# Refining a nanobody against molybdopterin-guanine dinucleotide biosynthesis protein B

Target sequence, from a TACK group archaeon (possibly one domain of the protein): MAWAGSYQVSFLKVIAVVGHKKSGKTRLTTMLIKSLRDMGFRVASAKHVHHANFSIDQSGKDSWKHGEAGANPNIIISPNEVTVIWRNRGINSMDELLNLVGEDIDFLVLEGFYRLIKQYKEAIKIVLVKDKEEVADIEGDAFATFEDIDRSEIIKLPEQYPQLLKIILQPSSSR

Starting nanobody (VHH) sequence: QVQLVESGGGLVQPGRSLRLSCAASGYTFGRRFSAWYRQAPGKQRELVASIAGINYIIYADSVKGRFTISRDNGKNTVYLQMNSLKPEDTAVYYCNVGWNGYWGQGTQVTVSS

Structure prediction before any mutation:
């Protein structure tokens, strides 16, 4: 059976949270997910982890043993969740990532993925900075910080979070 | 394929009302983003109103208090109720869905004495 891997999700908004390590990406990402869920949106998320030896599964568990025996994918099903683990498989395009998301999602919130989102102009790119000089280094649609930086071009979090949310939810200007 | 059909436009006198409808096929409004835009001759297309989520609604300042966006998910239709129409509201009105910008072909609204 041929798997139809074409991208079919055309109605979701992609929000990317990017920045250096310890800039607060996970903190902002979870704030966004909760806010959008509270507004009634269906929200998916993805996180890019750079660790070469990272695995969500744990050595010694039964599911880990399946993978070590060569199962790929291996699937874990509990009453409330399904986990699918593909090993030795990369995501190299936004289309590949979007194909994982499914059809009934309003927002996809990305933690990281700067390389993939650079060329994806439909995404809203929020850059978390740790100092004011980083504004010149990374292209983005909004700049924000959890640090004590007093610059008008940088949204201060958490105090000015509503301003950031307004940018994310603003409909496109005409033209 | 997404198709949007706007209706309800026409010629009306100032102070009157019109109700625009946008019916969709290949797209279910639900709680998804949808919007009304308008474009007058020689001007940029501008947002009139949008609705998303449970009830996240935005209006342009020029129409706030006079226009109301709404949706009927049973009919898979989005509406724009336009009250107290002014000559400045004359434009082609477009339905927009999806943050990626699917558009209908538009419906003309003309407000003139």
């Amino acid at each position: 059976m041929a798997w139809a891997g074409s991208y079919q999700v055309s109605f979701l908004k992609v929000i990317a949270v990017v920045g250096h390590k310890k800039s607060g990406k996970t903190r902002l990402t979870t704030m966004l997910i909760k806010s959008l869920r509270d507004m009634g949106f269906r929200v998916a998320s993805a996180k890019h982890v750079h660790h070469a030896n990272f695995s969500i599964d744990q050595s010694g568990k039964d599911s880990w043993k399946h993978g070590e025996a060569g199962a790929n994918p291996n699937i874990i099903i509990s009453p409330n969740e399904v986990t699918v683990i593909w090993r030795n498989r990369g995501i190299n395009s936004m289309d590949e990532l979007l194909n994982l998301v499914g059809e009934d999602i309003d927002f996809l919130v990305l933690e990281g993925f700067y390389r993939l989102i650079k060329q994806y102009k439909e995404a809203i790119k929020i850059v978390l900075v740790k100092d004011k000089e980083e504004v010149a280094d990374i292209e983005g649609d909004a700049f924000a910080t959890f640090e004590d930086i007093d610059r008008s071009e940088i949204i201060k979090l958490p105090e000015q979070y509503p301003q950031l949310l307004k940018i994310i939810l603003q409909p496109s200007s005409s033209r | 394929q997404v198709q949007l059909v706007e209706s309800g436009g026409g010629l009306v006198q100032p102070g009157r009302s019109l109700r625009l409808s946008c019916a969709a096929s290949g797209y279910t409004f639900g709680r998804r983003f949808s919007a009304w835009y308008r474009q007058a001759p020689g001007k940029q297309r501008e947002l009139v109103a949008s609705i998303a989520g449970i009830n996240y609604i935005i209006y342009a300042d020029s129409v706030k208090g006079r226009f109301t966006i709404s949706r009927d998910n049973g009919k898979n239709t989005v509406y724009l109720q336009m009250n107290s129409l002014k000559p400045e509201d004359t434009a082609v009105y477009y339905c927009n869905v999806g943050w990626n910008g699917y558009w209908g072909q538009g419906t003309q609204v003309t407000v003139s004495s």

The site on the target included Phe11 near the N-terminus, a hydrophobic patch of Met39, Phe41 and Leu169, a charged area around Arg42, Asp104 and Asp106, and the C-terminal tail. At the start, the binder's CDR1 and CDR3 loops shared target Phe11, CDR2 covered the hydrophobic patch, and the framework met target Pro171 and Ser172 in the tail. Residues are numbered sequentially along each chain, without an antibody numbering scheme.

All structures here were predicted, and every outcome came from scoring their interfaces rather than from measurement.

## CDR1 and CDR3 at the target's N-terminal end

The first variant changed Tyr27 to Val in CDR1 and came out ahead in the prediction. Both side chains lay against target Phe11. With valine, binder Arg32 also reached Phe11, and binder Asn100 formed a backbone hydrogen bond with target Ser10. Binder Val2 left Phe11, and Arg32 lost its hydrogen bond to the backbone of target Glu103. The smaller hydrophobic residue may have let the neighboring loops settle around the ring. Val27 was carried forward.

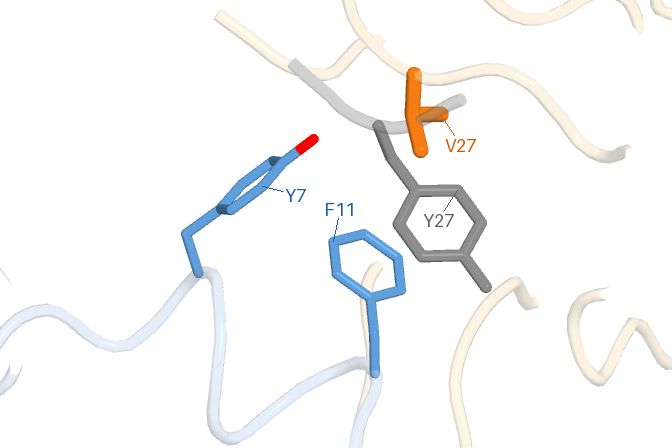
Tyr27 to Val beside target Tyr7 and Phe11, with the old side chain in gray, the new one in orange and target residues in blue. Throughout, dashed lines are the polar contacts of just the one model drawn; the discussion ignores those that don't recur across predictions.

Changing Asn100 to Arg in CDR3 left the score about level with the best design so far. The backbone hydrogen bond to target Ser10 persisted, and the longer side chain reached target Glu122. Despite their opposite charges, the two made only a packing contact, with no evident benefit. Asn100 stayed.

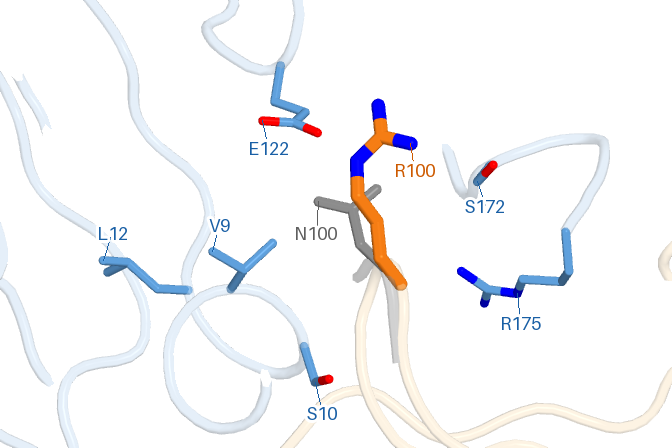
Asn100 to Arg, with nearby target residues including Ser10 and Glu122.

At the same position, Asn100 to Pro was predicted to destabilize the complex greatly. The backbone bond to target Ser10 disappeared, probably because proline has no amide hydrogen and restricts the shape of the loop. Binder Tyr102 also left Ser10, while binder Tyr37 and Ile58 lost their respective interactions with the target's Ser172 backbone and Pro171. The change was discarded.

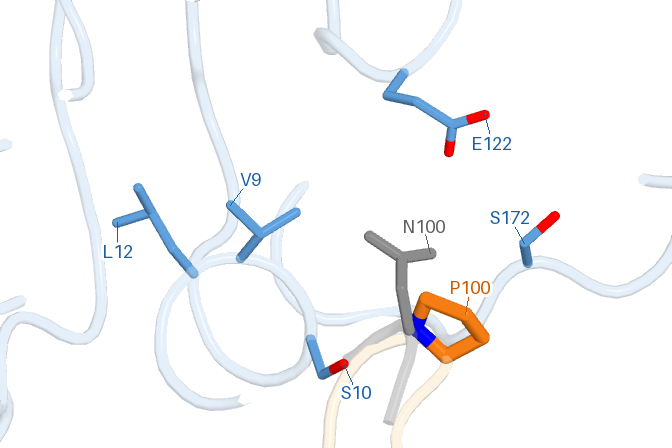
Asn100 to Pro among target Val9, Ser10, Leu12, Glu122 and Ser172.

## CDR2 and the edge of CDR1

In CDR2, Gly53 to Ile was far inferior by the score and was dropped. Glycine had only grazed target Met39 and Phe41, and the variant could not be placed reliably on the target. A branched side chain may have had no room there, or the turn may have needed backbone angles that glycine adopts easily.

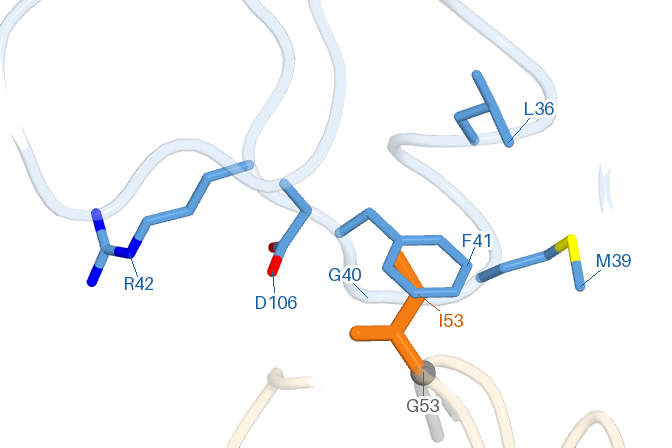
Gly53 to Ile, overlaid on the earlier design's pose, near target residues including Met39, Gly40 and Phe41.

Gly26 to Met, at the start of CDR1, made little difference to the prediction. Either residue merely brushed target Tyr7, which suggested that the added hydrophobic side chain found little surface to bury at this rim of the interface. Gly26 was retained.

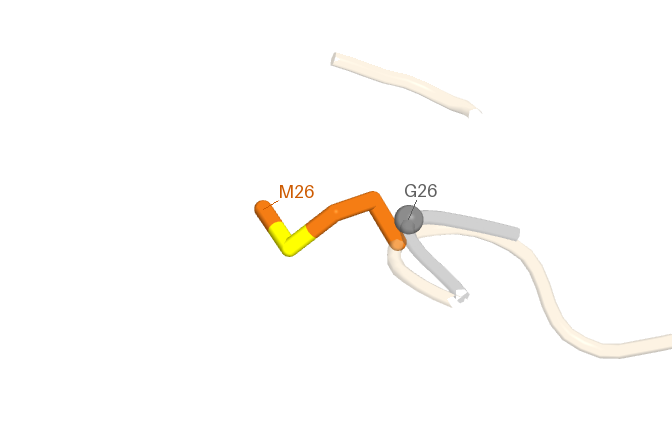
Gly26 to Met, with no target residue near enough to be drawn.

The variant with Ile58 to Arg in CDR2 came out behind the best design so far. Isoleucine had rested on target Pro171, whereas arginine lay against target Lys166, bringing positive charges together. Binder Leu47 also lost Pro171, and binder Tyr37 lost its bond to the backbone of target Ser172, although binder Trp99 gained contact with target Phe11. Repulsion and a looser hold on the tail were plausible causes, and Ile58 remained.

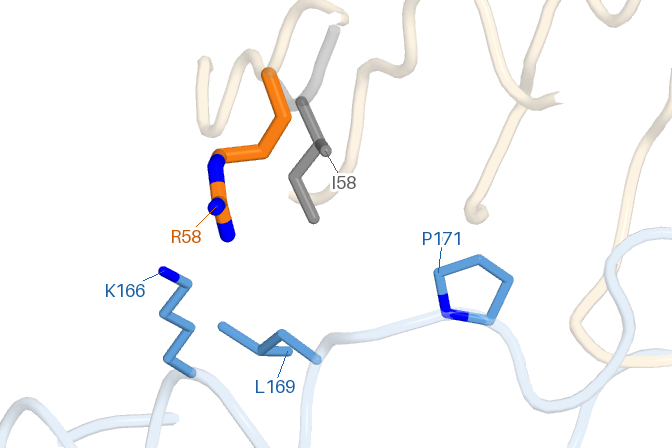
Ile58 to Arg with target Lys166, Leu169 and Pro171.

Ala52 to Pro, also in CDR2, fell far behind in the prediction. Alanine had contacted target Phe41, but the proline variant gave no trustworthy binding geometry to compare. Its ring may have distorted the backbone leading into the loop. The change was not kept.

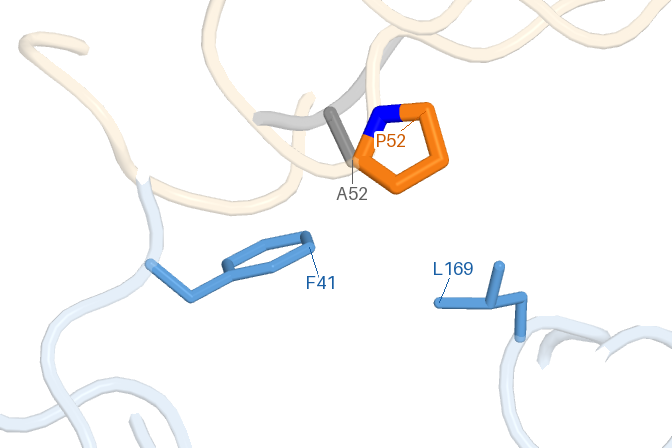
Ala52 to Pro beside target Phe41 and Leu169.

Changing Ser50 to Leu at the base of CDR2 was predicted to be strongly destabilizing. Serine had lightly touched target Pro171, and leucine made only glancing contact with it and target Leu169. Elsewhere, binder Tyr37 gained target Pro171 and binder Trp99 gained target Phe11, but binder Ile58 left Pro171 and the salt bridge from binder Arg32 to target Asp104 broke. The extra bulk may have shifted the binder on the site, and Ser50 was kept.

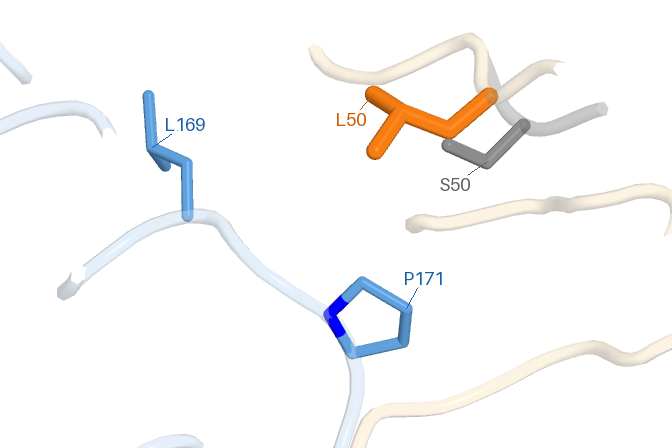
Ser50 to Leu near target Leu169 and Pro171.

## CDR3 and the charged area facing CDR1

Back in CDR3, Asn100 to Ile scored about the same as the best design so far and was not adopted. Isoleucine contacted target Val9 and Glu122 while preserving the backbone bond to target Ser10. Asparagine, arginine and isoleucine all made that bond and fared alike, whereas proline lost it, so this position appeared to contribute mainly through its backbone.

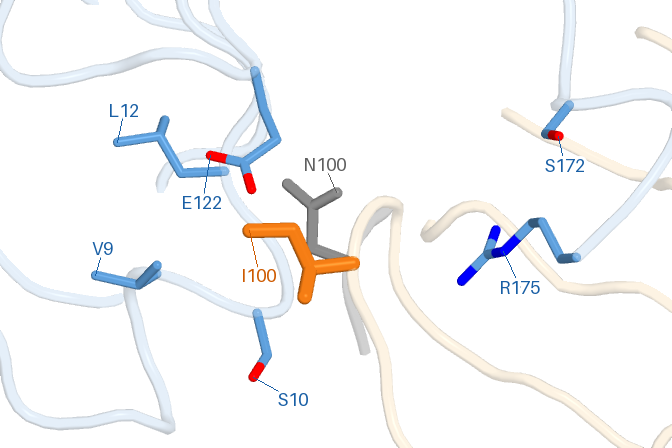
Asn100 to Ile, with target residues including Val9, Ser10 and Glu122.

Arg31 to Thr in CDR1 was superior by the score. Both residues lay against target Gly40, and no contact changed to explain the gain. One possibility was that removing a positive charge near target Arg42 eased repulsion. Thr31 joined Val27 in the best design so far.

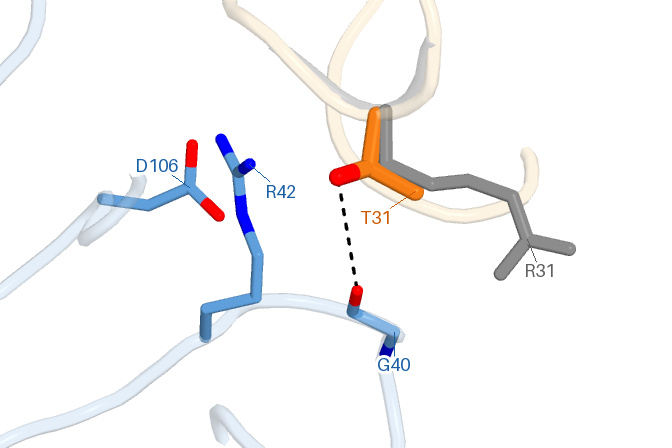
Arg31 to Thr with target Gly40, Arg42 and Asp106.

The next variant, Gly101 to Phe in CDR3, came out far behind in the prediction. Glycine had made only faint contact with target Ser10 and Arg175. The new ring pressed against Ser10, but binder Trp99 and Asn100 both lost their backbone bonds to that residue, and binder Val2 left target Tyr7. The side chain seemed to wedge the two backbones apart, and it was rejected.

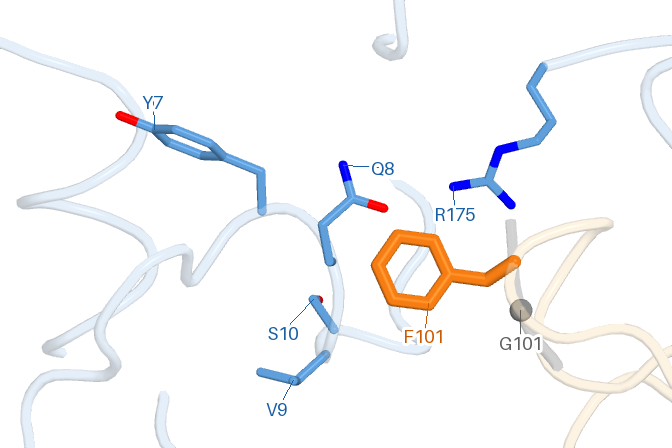
Gly101 to Phe among target Tyr7, Gln8, Val9, Ser10 and Arg175.

## The hydrophobic patch beneath CDR2

Ala52 to Met was predicted to stabilize the complex. Where alanine had reached only target Phe41, methionine spanned Phe41 and Leu169, as suits a long, flexible, nonpolar side chain. Contacts also appeared along the tail: binder Gln44 met target Ser174, and binder Arg45 and Asn96 formed hydrogen bonds with target Arg175. Binder Trp99 gave up target Phe107, and binder Tyr102 gave up target Ser10. Fuller coverage of the patch and a closer hold on the tail probably outweighed those losses. Met52 was carried forward with Val27 and Thr31.

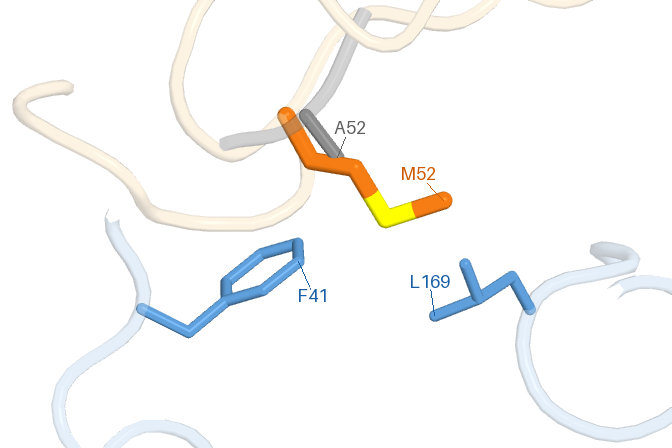
Ala52 to Met with target Phe41 and Leu169.

From that design, Met52 to Phe was far inferior by the score. Phenylalanine still contacted target Phe41 and Leu169, yet binder Gln44 left target Ser174 and binder Arg45 lost a hydrogen bond to the backbone of target Arg175. Hydrophobicity alone seemed insufficient, perhaps because a rigid ring could not follow the surface as methionine did. Met52 stayed.

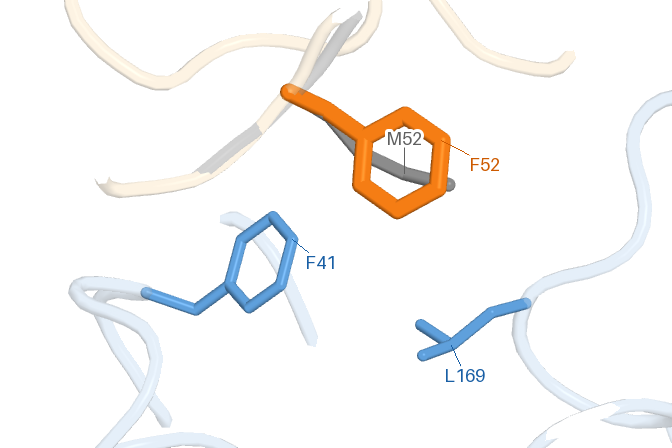
Met52 to Phe with target Phe41 and Leu169.

## CDR1 around target Asp104 and Asp106

Thr31 to Tyr was predicted to leave stability essentially unchanged. In the best design so far, threonine now hydrogen-bonded to target Asp106, and tyrosine traded this for contact with target Gly40. Binder Gln44 switched from packing to hydrogen bonding with target Ser174, and binder Tyr102 regained target Ser10. The position apparently accepted both a small and a large uncharged side chain. Thr31 was retained.

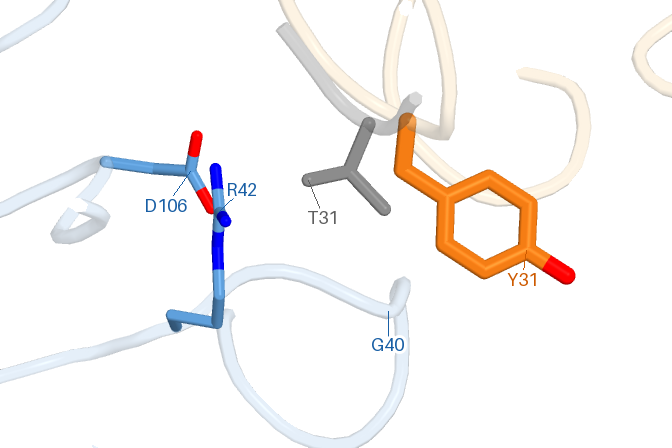
Thr31 to Tyr near target Gly40, Arg42 and Asp106.

At the adjacent position, Arg32 to His came out far behind in the prediction. Histidine kept contact with target Phe11 and hydrogen-bonded to target Asp106, but the salt bridge to target Asp104 was gone. Binder Arg45 also exchanged a hydrogen bond to target Arg175 for packing. Shorter and mostly neutral, histidine probably could not replace the ion pair, which seemed worth arginine's proximity to the like charge of target Arg42. Arg32 was kept.

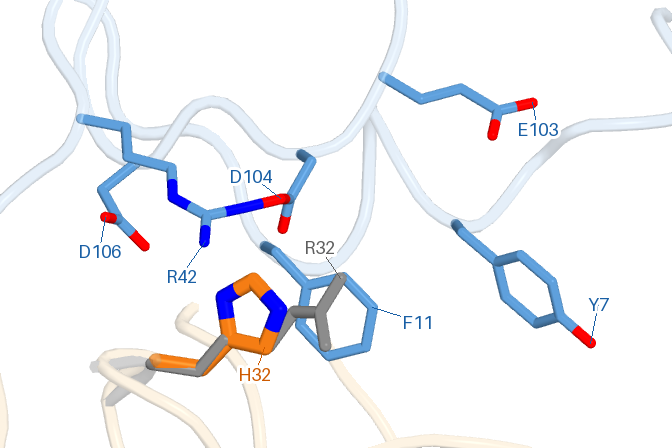
Arg32 to His, with target residues including Phe11, Arg42, Asp104 and Asp106.

## CDR3 between target Phe11 and the tail

Val97 to Glu was predicted to destabilize the complex severely and was discarded. Both residues lay against target Phe11, so the contacts alone did not explain the result. A likely cost was that of removing a charged carboxylate from water and placing it beside a nonpolar ring.

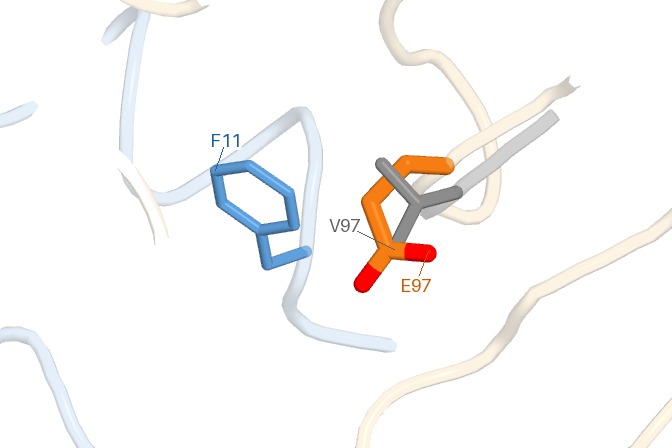
Val97 to Glu beside target Phe11.

Asn96 to Gly was inferior by the score. Removing the side chain eliminated its hydrogen bond to target Arg175 and left no consistent target contact at this position. Binder Arg45 lost its backbone pairing with Arg175, and binder Gln44 and Leu47 lost packing against target Ser174 and Ser173, respectively. New packing of binder Arg45 against target Arg175 and binder Trp99 against target Phe107 did not compensate. Asn96, which appeared to help position the tail, remained.

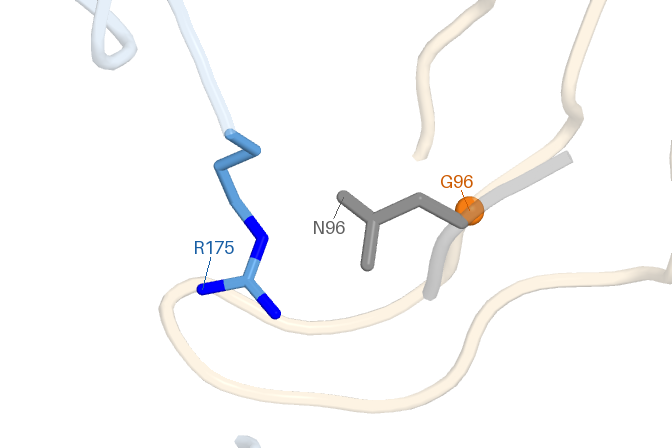
Asn96 to Gly beside target Arg175.

Gly101 to Tyr fell far behind the best design so far in the prediction and was not adopted. In place of glycine's light contact with target Ser10 and Arg175, tyrosine leaned on target Val9. Binder Gln44, Arg45 and Leu47 each lost an interaction with the tail. Both aromatic replacements had thus disrupted other contacts, suggesting that there was little room for a ring here.

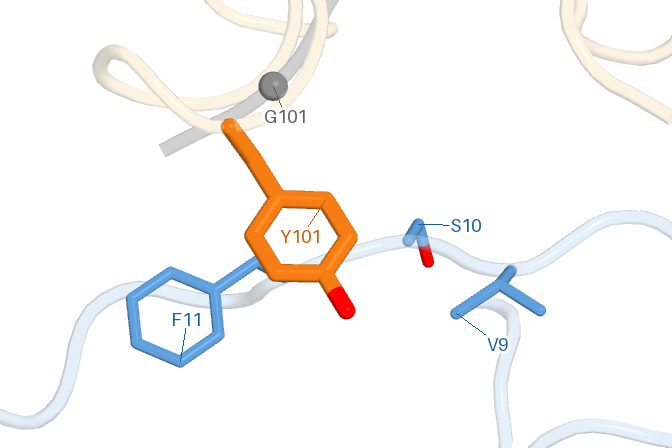
Gly101 to Tyr near target Val9, Ser10 and Phe11.

## The whole interface

The best design overall combined Tyr27 to Val, Arg31 to Thr and Ala52 to Met. It was far superior to the starting design by the score, and its interface was predicted with confidence.

Final sequence: QVQLVESGGGLVQPGRSLRLSCAASGVTFGTRFSAWYRQAPGKQRELVASIMGINYIIYADSVKGRFTISRDNGKNTVYLQMNSLKPEDTAVYYCNVGWNGYWGQGTQVTVSS

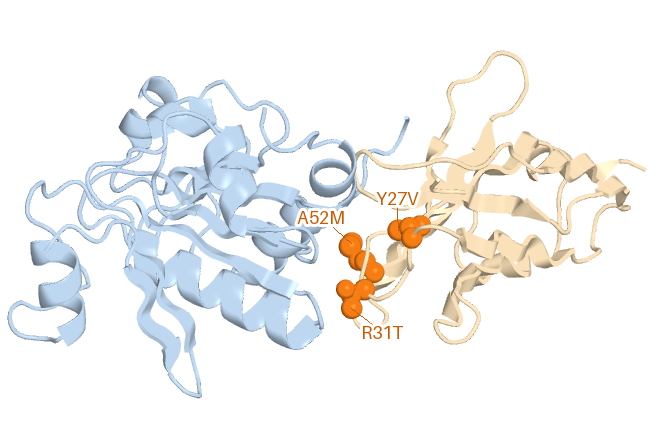
The final complex, with the target in pale blue, the binder in pale orange and the side chains that differ from the start as orange spheres.

Against this target, the predictions favored nonpolar side chains of fitting size on the hydrophobic surfaces: binder Val27 and Val97 at target Phe11, a flexible binder Met52 across target Phe41 and Leu169, and binder Ile58 at target Pro171. They also favored a salt bridge from binder Arg32 to target Asp104, backbone bonds from binder Trp99 and Asn100 to target Ser10, and a hydrogen-bonding binder Asn96 that, with the framework, held the tail through target Arg175. Binder positions 26, 31 and 100 allowed more variety, with uncharged residues apparently preferred at 31.

The changes that the predictions disfavored in the binder were added bulk at Ser50, Gly53 and Gly101, proline at 52 or 100, phenylalanine at 52, charge in place of Ile58 or Val97, and loss of the Arg32 or Asn96 side chain. Several of these positions scarcely contacted the target, so a sparse local interface was a poor guide to where a larger residue would fit.